# A nanobody against a bacterial pterin-4-alpha-carbinolamine dehydratase

How do you grip a surface that mixes charged and greasy groups? At this site, acids and arginines lie beside a methionine and small alanines. A binder has to cover the nonpolar patches without burying a charge or leaving a polar group unpartnered. Our target is a putative bacterial pterin-4-alpha-carbinolamine dehydratase, and our binder is a 115-residue nanobody.

The target sequence: MVGRRGQEGAMAADEDTIEPPHGWELTGDRLHRELEFADFTEAFAFMTRVAAEAERMDHHPDWSNSYNTVTIDLVSHDAGGLTSRDQALAEAINSLVDAPDDV

The starting nanobody: QVQLQESGGGLVQAGGSLRLSCAASGSTISNYYPTWYRQAPGKQREWVATMSRGGYTYYASSVEGRFTLSRDNAKNTVYLQMNSLKPEDTAVYYCNLDDEKPIYWGQGTQVTVSS

Here is the predicted structure of the unmutated complex.
Amino acid sequence: MVGRRGQEGAMAADEDTIEPPHGWELTGDRLHRELEFADFTEAFAFMTRVAAEAERMDHHPDWSNSYNTVTIDLVSHDAGGLTSRDQALAEAINSLVDAPDDV
Amino acid sequence: QVQLQESGGGLVQAGGSLRLSCAASGSTISNYYPTWYRQAPGKQREWVATMSRGGYTYYASSVEGRFTLSRDNAKNTVYLQMNSLKPEDTAVYYCNLDDEKPIYWGQGTQVTVSS
């Protein structure tokens, strides 16, 4: 029988955890997103725009591309986890994905 | 080591403005990524805004267009101008230089926006 935990420890939320930006999933110690485009040309053009932002910020993603799919992981390897640079790059990427405001 | 002091919080009506300050000593802020975070009671701490070493600014979508991050190198200080404040902006605001070292939080500065 699986026991139920008491609530005392679980009620003390981990307040050091930073909320991920919209569209991003916190997976372990990184921010993760998968994007699909119409074709390779659109995927690569997107990656080129992200590369420009990464250079301006001096912070670069761990990412891959397969045809029309781009997989992006953001983490600060020098810090051993997430920093504000990952948050900032994630938001910059969000702006490149949809400028017309899904809101 | 770098010392940071947040200030400028207070009580303000919805639609109002506040300017937060983060004064640094012990190092030059332009060598770092000055960042503001905030935490409301019972919620996760969230990222608000970051400035790159080159002076580019980045904002969480919830505050973009309302908040402006700036720095004054002569005073070694970073500012967060908060306009059109909403009750949802109520939180303790923290600054950090994002230097990849210890992630420890100071006391922050309380911002309370009444409806």

Every structure and outcome here comes from prediction, so treat effects on binding as presumably sensible estimates that nobody has measured. Numbering runs sequentially along each chain, with no antibody scheme applied.

At the start, the nanobody's binding loops, CDR1 to CDR3, meet the target around Arg56 to Asp58 and Thr83 to Ala92. Its framework lies along the target loop from Thr17 to Glu19. Edits are always in the nanobody, and each candidate is built from and compared with the best design so far, the incumbent.

## The binding loops and the target's helices

We begin with Thr35Met + Arg53Thr + Tyr56Leu, which scores below the starting design. In CDR1, Met35 still touches the target's Ser84 but lacks threonine's hydrogen-bonding hydroxyl. In CDR2, Thr53 gives up the salt bridge to target Asp58, and Leu56 only grazes target Arg56, where tyrosine packed. Any of these losses could matter, and the starting design stays.

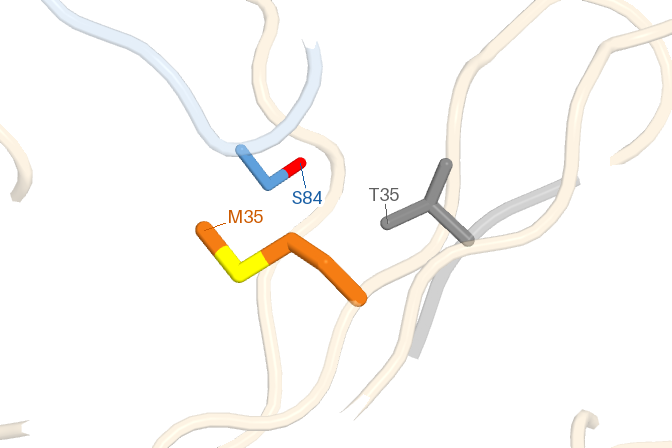
Thr35Met beside target Ser84, with the old side chain in gray, the new one in orange and the target in blue. Dashes in these pictures mark polar contacts in a single prediction; the text goes by what most predictions agree on, which may be fewer bonds.

Glu100Gly, in CDR3, is predicted to strengthen binding. The glutamate only brushes target Ala79, and glycine lies just as lightly against Asp78, Ala79 and Arg85. The pose shifts: the nanobody's Tyr33 gains a hydrogen bond to the backbone of target Asp58, and its Asp98 moves its packing from Ser84 to Arg85. Perhaps it helps to remove an unpaired acid near the target's Asp78. This becomes the incumbent.

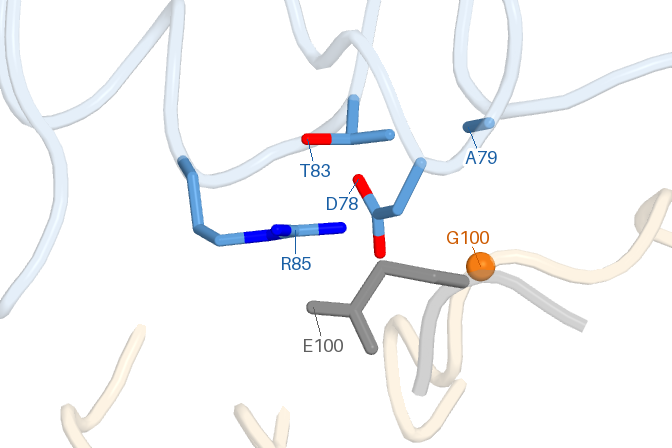
Glu100Gly with target Asp78, Ala79, Thr83 and Arg85.

Next comes Tyr33Trp + Ser52Thr + Tyr58Trp, and it scores far below the incumbent. Trp33 keeps tyrosine's packing on target Met57 and Arg85 but loses its hydrogen bonds to the target backbone. Thr52 touches Met57 as serine did, and Trp58 extends its packing to target Arg56. The lost hydrogen bonds may count, but we cannot divide the blame.

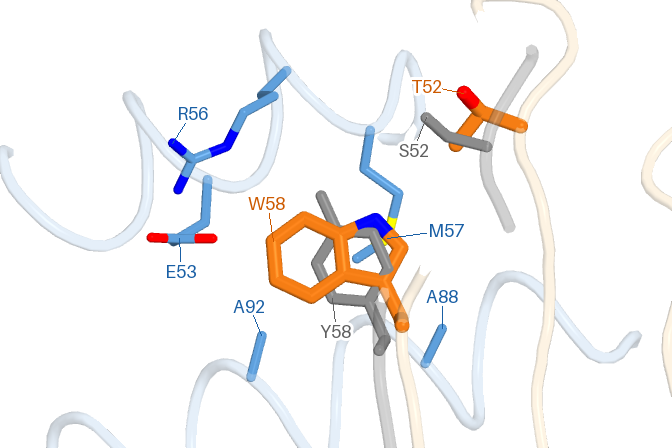
Tyr58Trp and Ser52Thr with target Glu53, Arg56, Met57, Ala88 and Ala92.

With Tyr33Trp + Tyr58Trp + Pro102His, the design scores above the incumbent. In a shifted pose, Trp33 hydrogen-bonds to the backbone of target Met57 and packs on Asp58 and Arg85. Trp58 leaves the target's Ala88 and Ala92, lies on Arg56 and Met57, and hydrogen-bonds to Glu53. Tryptophan suits such surroundings, offering a broad ring face and an NH donor. Position 102, in CDR3, makes no lasting contact before or after.

Notice that the previous candidate has the same tryptophans. The difference lies in keeping Ser52, adding His102, or both. We carry all three edits forward in the new incumbent.

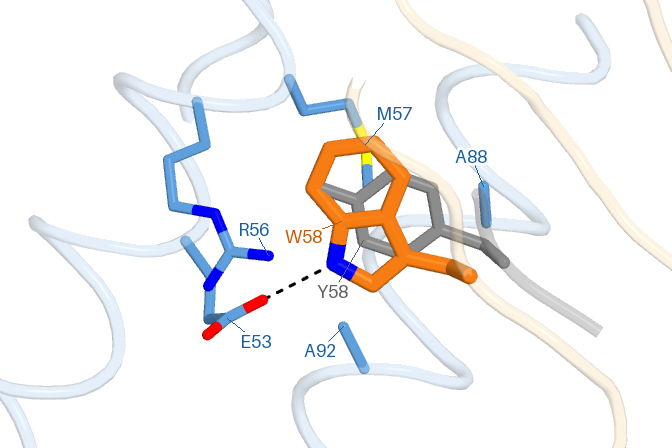
Tyr58Trp with target Glu53, Arg56, Met57, Ala88 and Ala92.

## Around the target's Asp58, Ser84 and Arg85

Trp33Gln is predicted to destabilize the complex severely. No reliable pose emerges, so there are no new contacts to read. Glutamine can donate a hydrogen bond, but it lacks the ring that lay against target Asp58 and Arg85, which suggests that the ring matters.

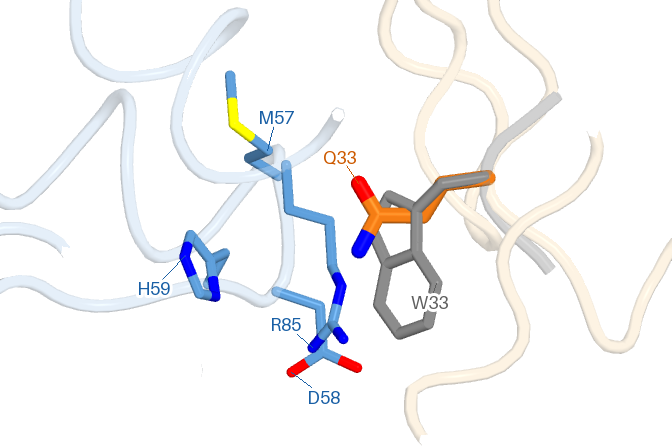
Trp33Gln, overlaid on the incumbent's pose, with target Met57, Asp58, His59 and Arg85.

Ser52Asn + Asp98Tyr + Ile103Val falls far below the incumbent, again without a trustworthy pose. Consider what it replaces. Ser52 hydrogen-bonds to the backbone of target Arg56, Asp98 forms a salt bridge with Arg85 and a hydrogen bond with Thr83, and Ile103 packs on Thr83. Exchanging that acid for a bulky neutral ring is a plausible culprit, though it is never tried alone.

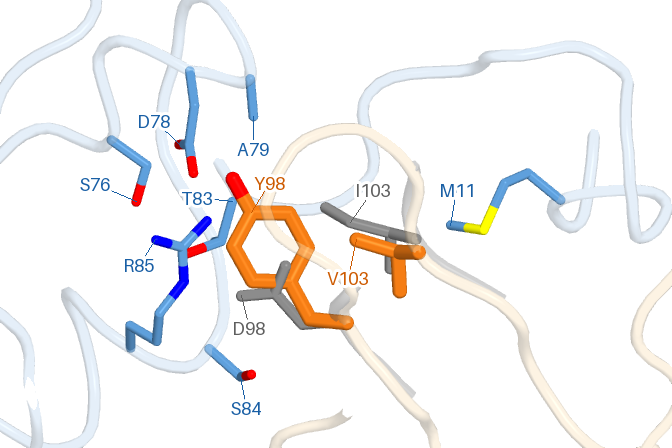
Asp98Tyr and Ile103Val, overlaid on the incumbent's pose, near target Thr83, Ser84 and Arg85.

For Trp58Tyr + Gly100Tyr + Tyr104Asn, the prediction is much weaker binding. Tyr58 keeps a hydrogen bond to target Glu53 but trades packing on Arg56 for Ala88. Tyr100 settles against target Ala79, and position 104 has no steady partner either way. The pose moves, and the nanobody's Trp33 loses its bond to the Met57 backbone. Reaching Glu53 is evidently not enough in this combination.

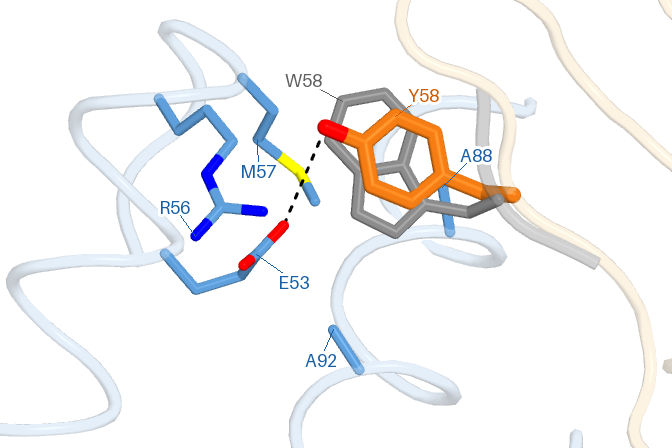
Trp58Tyr with target Glu53, Arg56, Met57, Ala88 and Ala92.

Thr35Ser scores about level with the incumbent. Serine preserves the hydrogen bond to target Ser84 and gives up the packing there, so threonine's methyl group seems dispensable. With no clear gain, we keep Thr35.

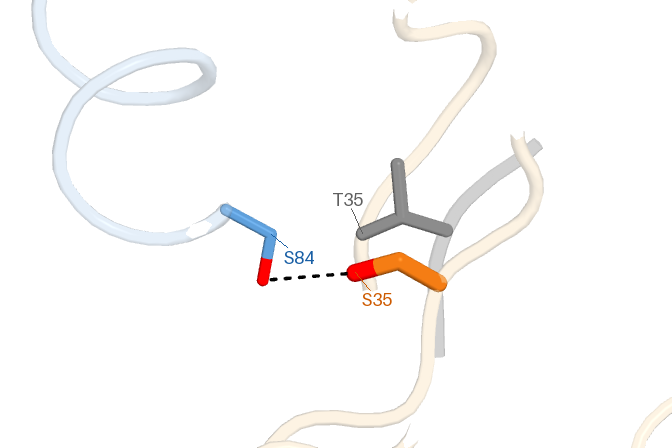
Thr35Ser beside target Ser84.

Now take Trp33Glu, which is predicted to weaken binding sharply. The model finds no convincing placement for the nanobody. Glutamate might seem a partner for target Arg85, but it would also sit near Asp58, and it supplies neither a ring nor a donor for the Met57 backbone. Neutral glutamine also scores far lower, so charge is unlikely to be the whole explanation.

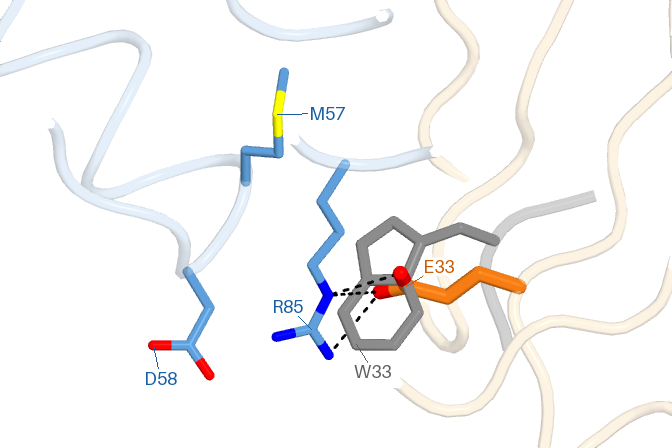
Trp33Glu with target Met57, Asp58 and Arg85.

Gly100Pro leaves the predicted stability essentially unchanged. Proline packs on target Asp78, where glycine made only glancing contact, and as the pose shifts, the nanobody's Tyr37 takes over from Thr35 in hydrogen-bonding to target Ser84. Since rigid proline does about as well, glycine's flexibility probably does not explain its earlier gain. Both residues are compact and uncharged. Gly100 stays.

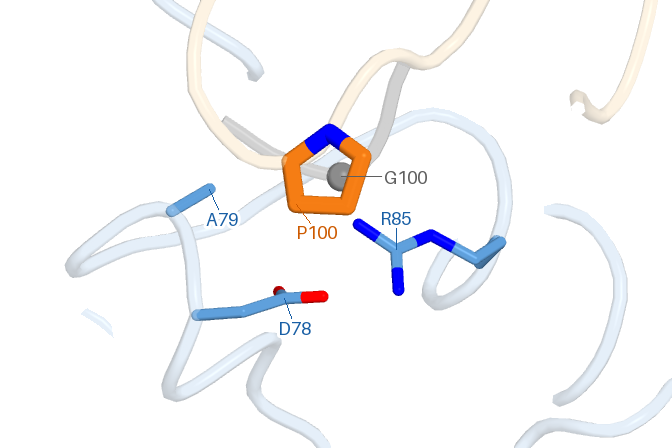
Gly100Pro with target Asp78, Ala79 and Arg85.

## CDR2 and the surface around the target's Met57

Trp33Tyr + Trp58Tyr + His102Tyr scores far below the incumbent. Tyr33 hydrogen-bonds to the target backbone at Met57 and Asp58 and still packs on Arg85. Tyr58 leaves target Glu53 and Arg56 for Ala88 and Ala92, while the nanobody's Ser52 loses its bond to the Arg56 backbone. Position 102 remains without a steady contact. The changes around CDR2 look the most costly, though this candidate cannot establish that.

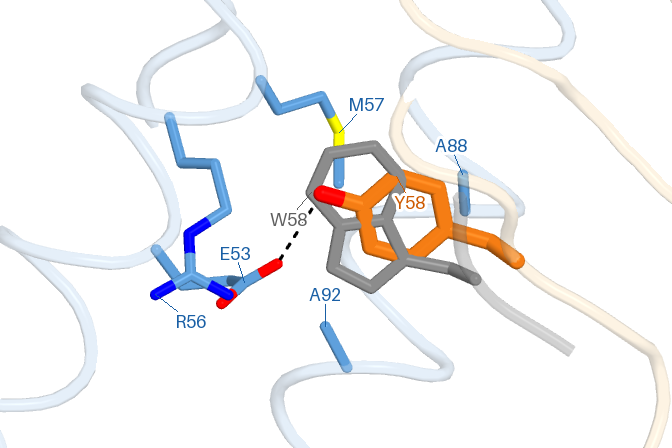
Trp58Tyr with target Glu53, Arg56, Met57, Ala88 and Ala92.

Thr50Ser is predicted to destabilize the complex greatly. Threonine packs on target Ala88, whereas serine only skims Ala88 and Ser84. The effect spreads to the nanobody's Trp33, which loses its Met57 backbone bond and its packing on Asp58. The methyl group may fill a small gap and help seat the loops. The same substitution makes little difference at position 35, so how conservative an edit is depends on where it sits.

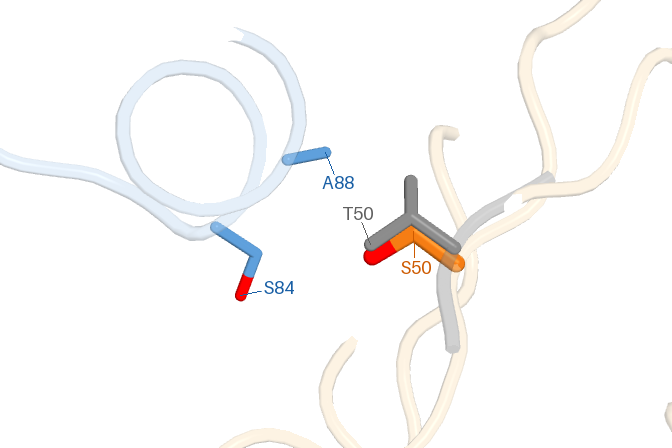
Thr50Ser with target Ser84 and Ala88.

With Trp58His, predicted binding is again far weaker. Histidine keeps the contact with target Met57 but loses both the hydrogen bond to Glu53 and the packing on Arg56. It is aromatic and can donate a hydrogen bond, yet its small ring apparently cannot span this patch.

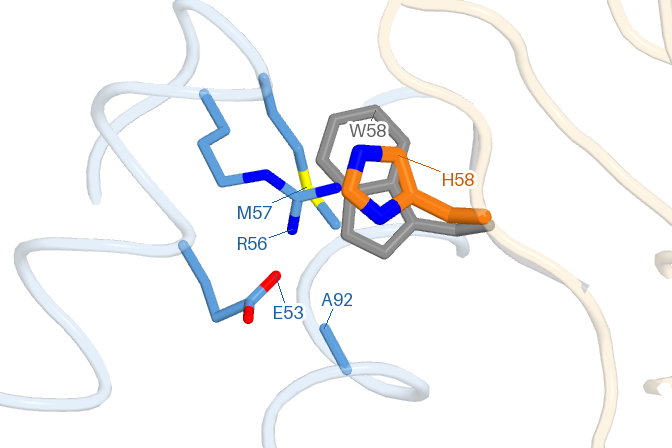
Trp58His with target Glu53, Arg56, Met57 and Ala92.

Trp33Tyr + Trp58Tyr + Gly100Lys scores below the incumbent. Tyr33 again hydrogen-bonds to the target backbone, and Tyr58 again exchanges Glu53 and Arg56 for the alanines. Lys100 forms a salt bridge and a backbone hydrogen bond with target Asp58, but it also presses against the positive Arg85. The pose shifts, and the nanobody's Asp98 lets go of Thr83. The drop is smaller than with the same tyrosines plus His102Tyr, so lysine may compensate in part, although position 102 differs too.

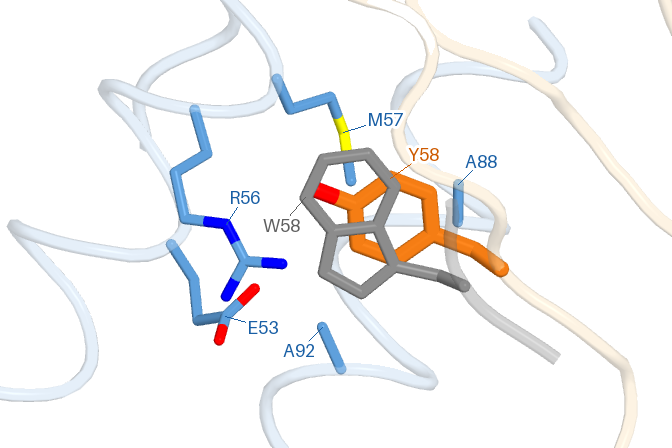
Trp58Tyr with target Glu53, Arg56, Met57, Ala88 and Ala92.

Trp33Asn + Tyr56Gln + Trp58Met lands far below the incumbent and yields no dependable pose. It removes the rings that cover the target from Arg56 to Asp58, along with Arg85. Flexible side chains presumably make poor substitutes for those flat faces, though the change at position 33 alone might suffice.

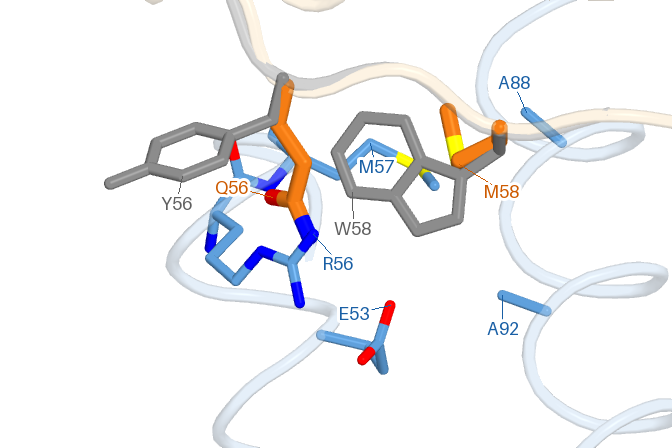
Trp58Met and Tyr56Gln, overlaid on the incumbent's pose, with target Glu53, Arg56, Met57, Ala88 and Ala92.

Trp33Gly is predicted to weaken binding drastically, and the pose is again uncertain. Glycine has no side chain to lay against target Asp58 and Arg85 or to reach the Met57 backbone. Of the residues tried here, only tryptophan and tyrosine support a confident pose, which points to a need for a large aromatic ring.

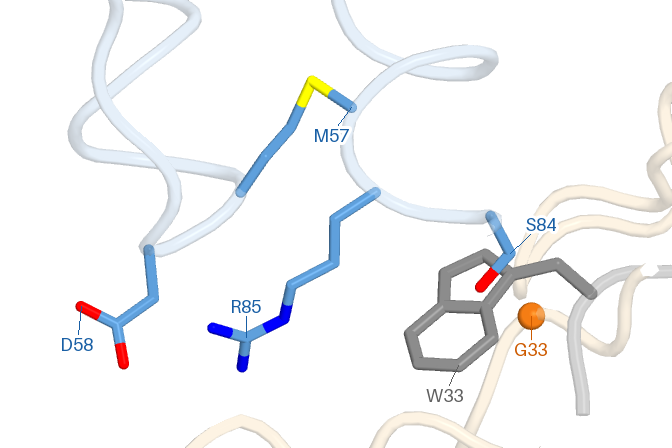
Trp33Gly with target Met57, Asp58, Ser84 and Arg85.

Trp58Tyr by itself scores far below the incumbent. Tyrosine packs on target Met57, Ala88 and Ala92 but abandons Glu53 and Arg56. The nanobody's Ser52 also loses its bond to the Arg56 backbone, and its framework Trp105 comes off target Ile18. Here the edit is isolated, so we can say that tryptophan matters at position 58 in this design, probably because it combines packing on Arg56 with a hydrogen bond to Glu53.

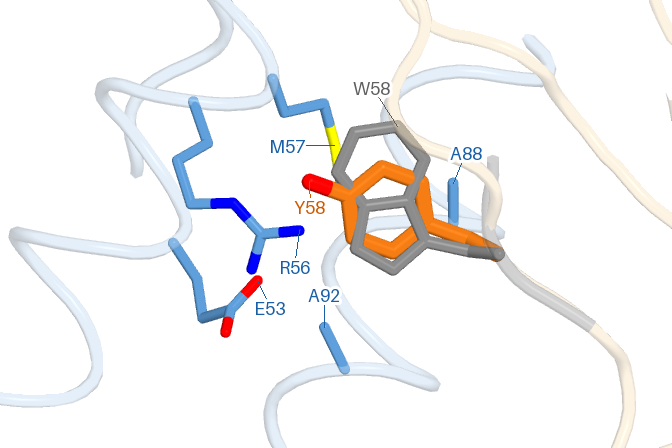
Trp58Tyr with target Glu53, Arg56, Met57, Ala88 and Ala92.

## The interface as a whole

The best design overall carries Tyr33Trp + Tyr58Trp + Glu100Gly + Pro102His. It scores far above the start, and its interface is predicted with confidence.

Its sequence: QVQLQESGGGLVQAGGSLRLSCAASGSTISNYWPTWYRQAPGKQREWVATMSRGGYTWYASSVEGRFTLSRDNAKNTVYLQMNSLKPEDTAVYYCNLDDGKHIYWGQGTQVTVSS

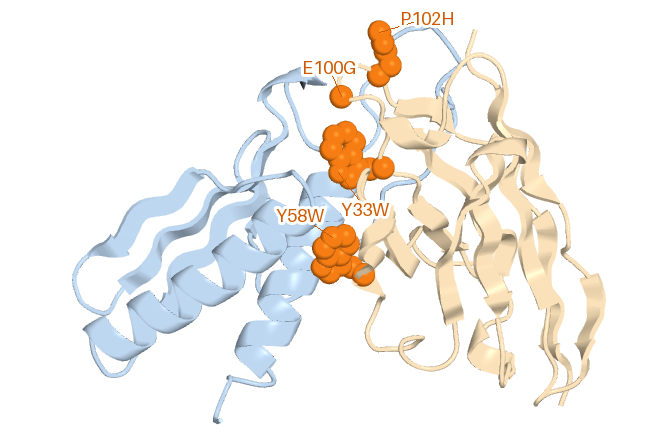
The final complex, with the target in pale blue, the nanobody in pale orange and side chains that differ from the start as orange spheres.

So what does this target want? The predictions favor large aromatic side chains with a hydrogen-bond donor on either side of its Met57. At nanobody position 58 that means tryptophan, reaching target Glu53 and Arg56. At position 33 it means a ring against target Arg85 that also bonds to the Met57 backbone. The best design uses tryptophan there, but its advantage over tyrosine is never isolated.

Among the nanobody's smaller residues, the predictions favor threonine at 50 against target Ala88, accept either threonine or serine at 35, and prefer compact, neutral glycine or proline to glutamate at 100. His102 has no demonstrated role.

The nanobody's Ser52, Arg53, Tyr56, Asp98 and Ile103 are sensible to keep, especially the charged ones that pair with target Asp58 and Arg85, although all are changed only in combinations. Its framework contacts along target Thr17 to Glu19 remain untested by direct edits. Above all, the predictions argue against removing the ring at 33, shrinking the ring at 58, or trimming the methyl group from Thr50.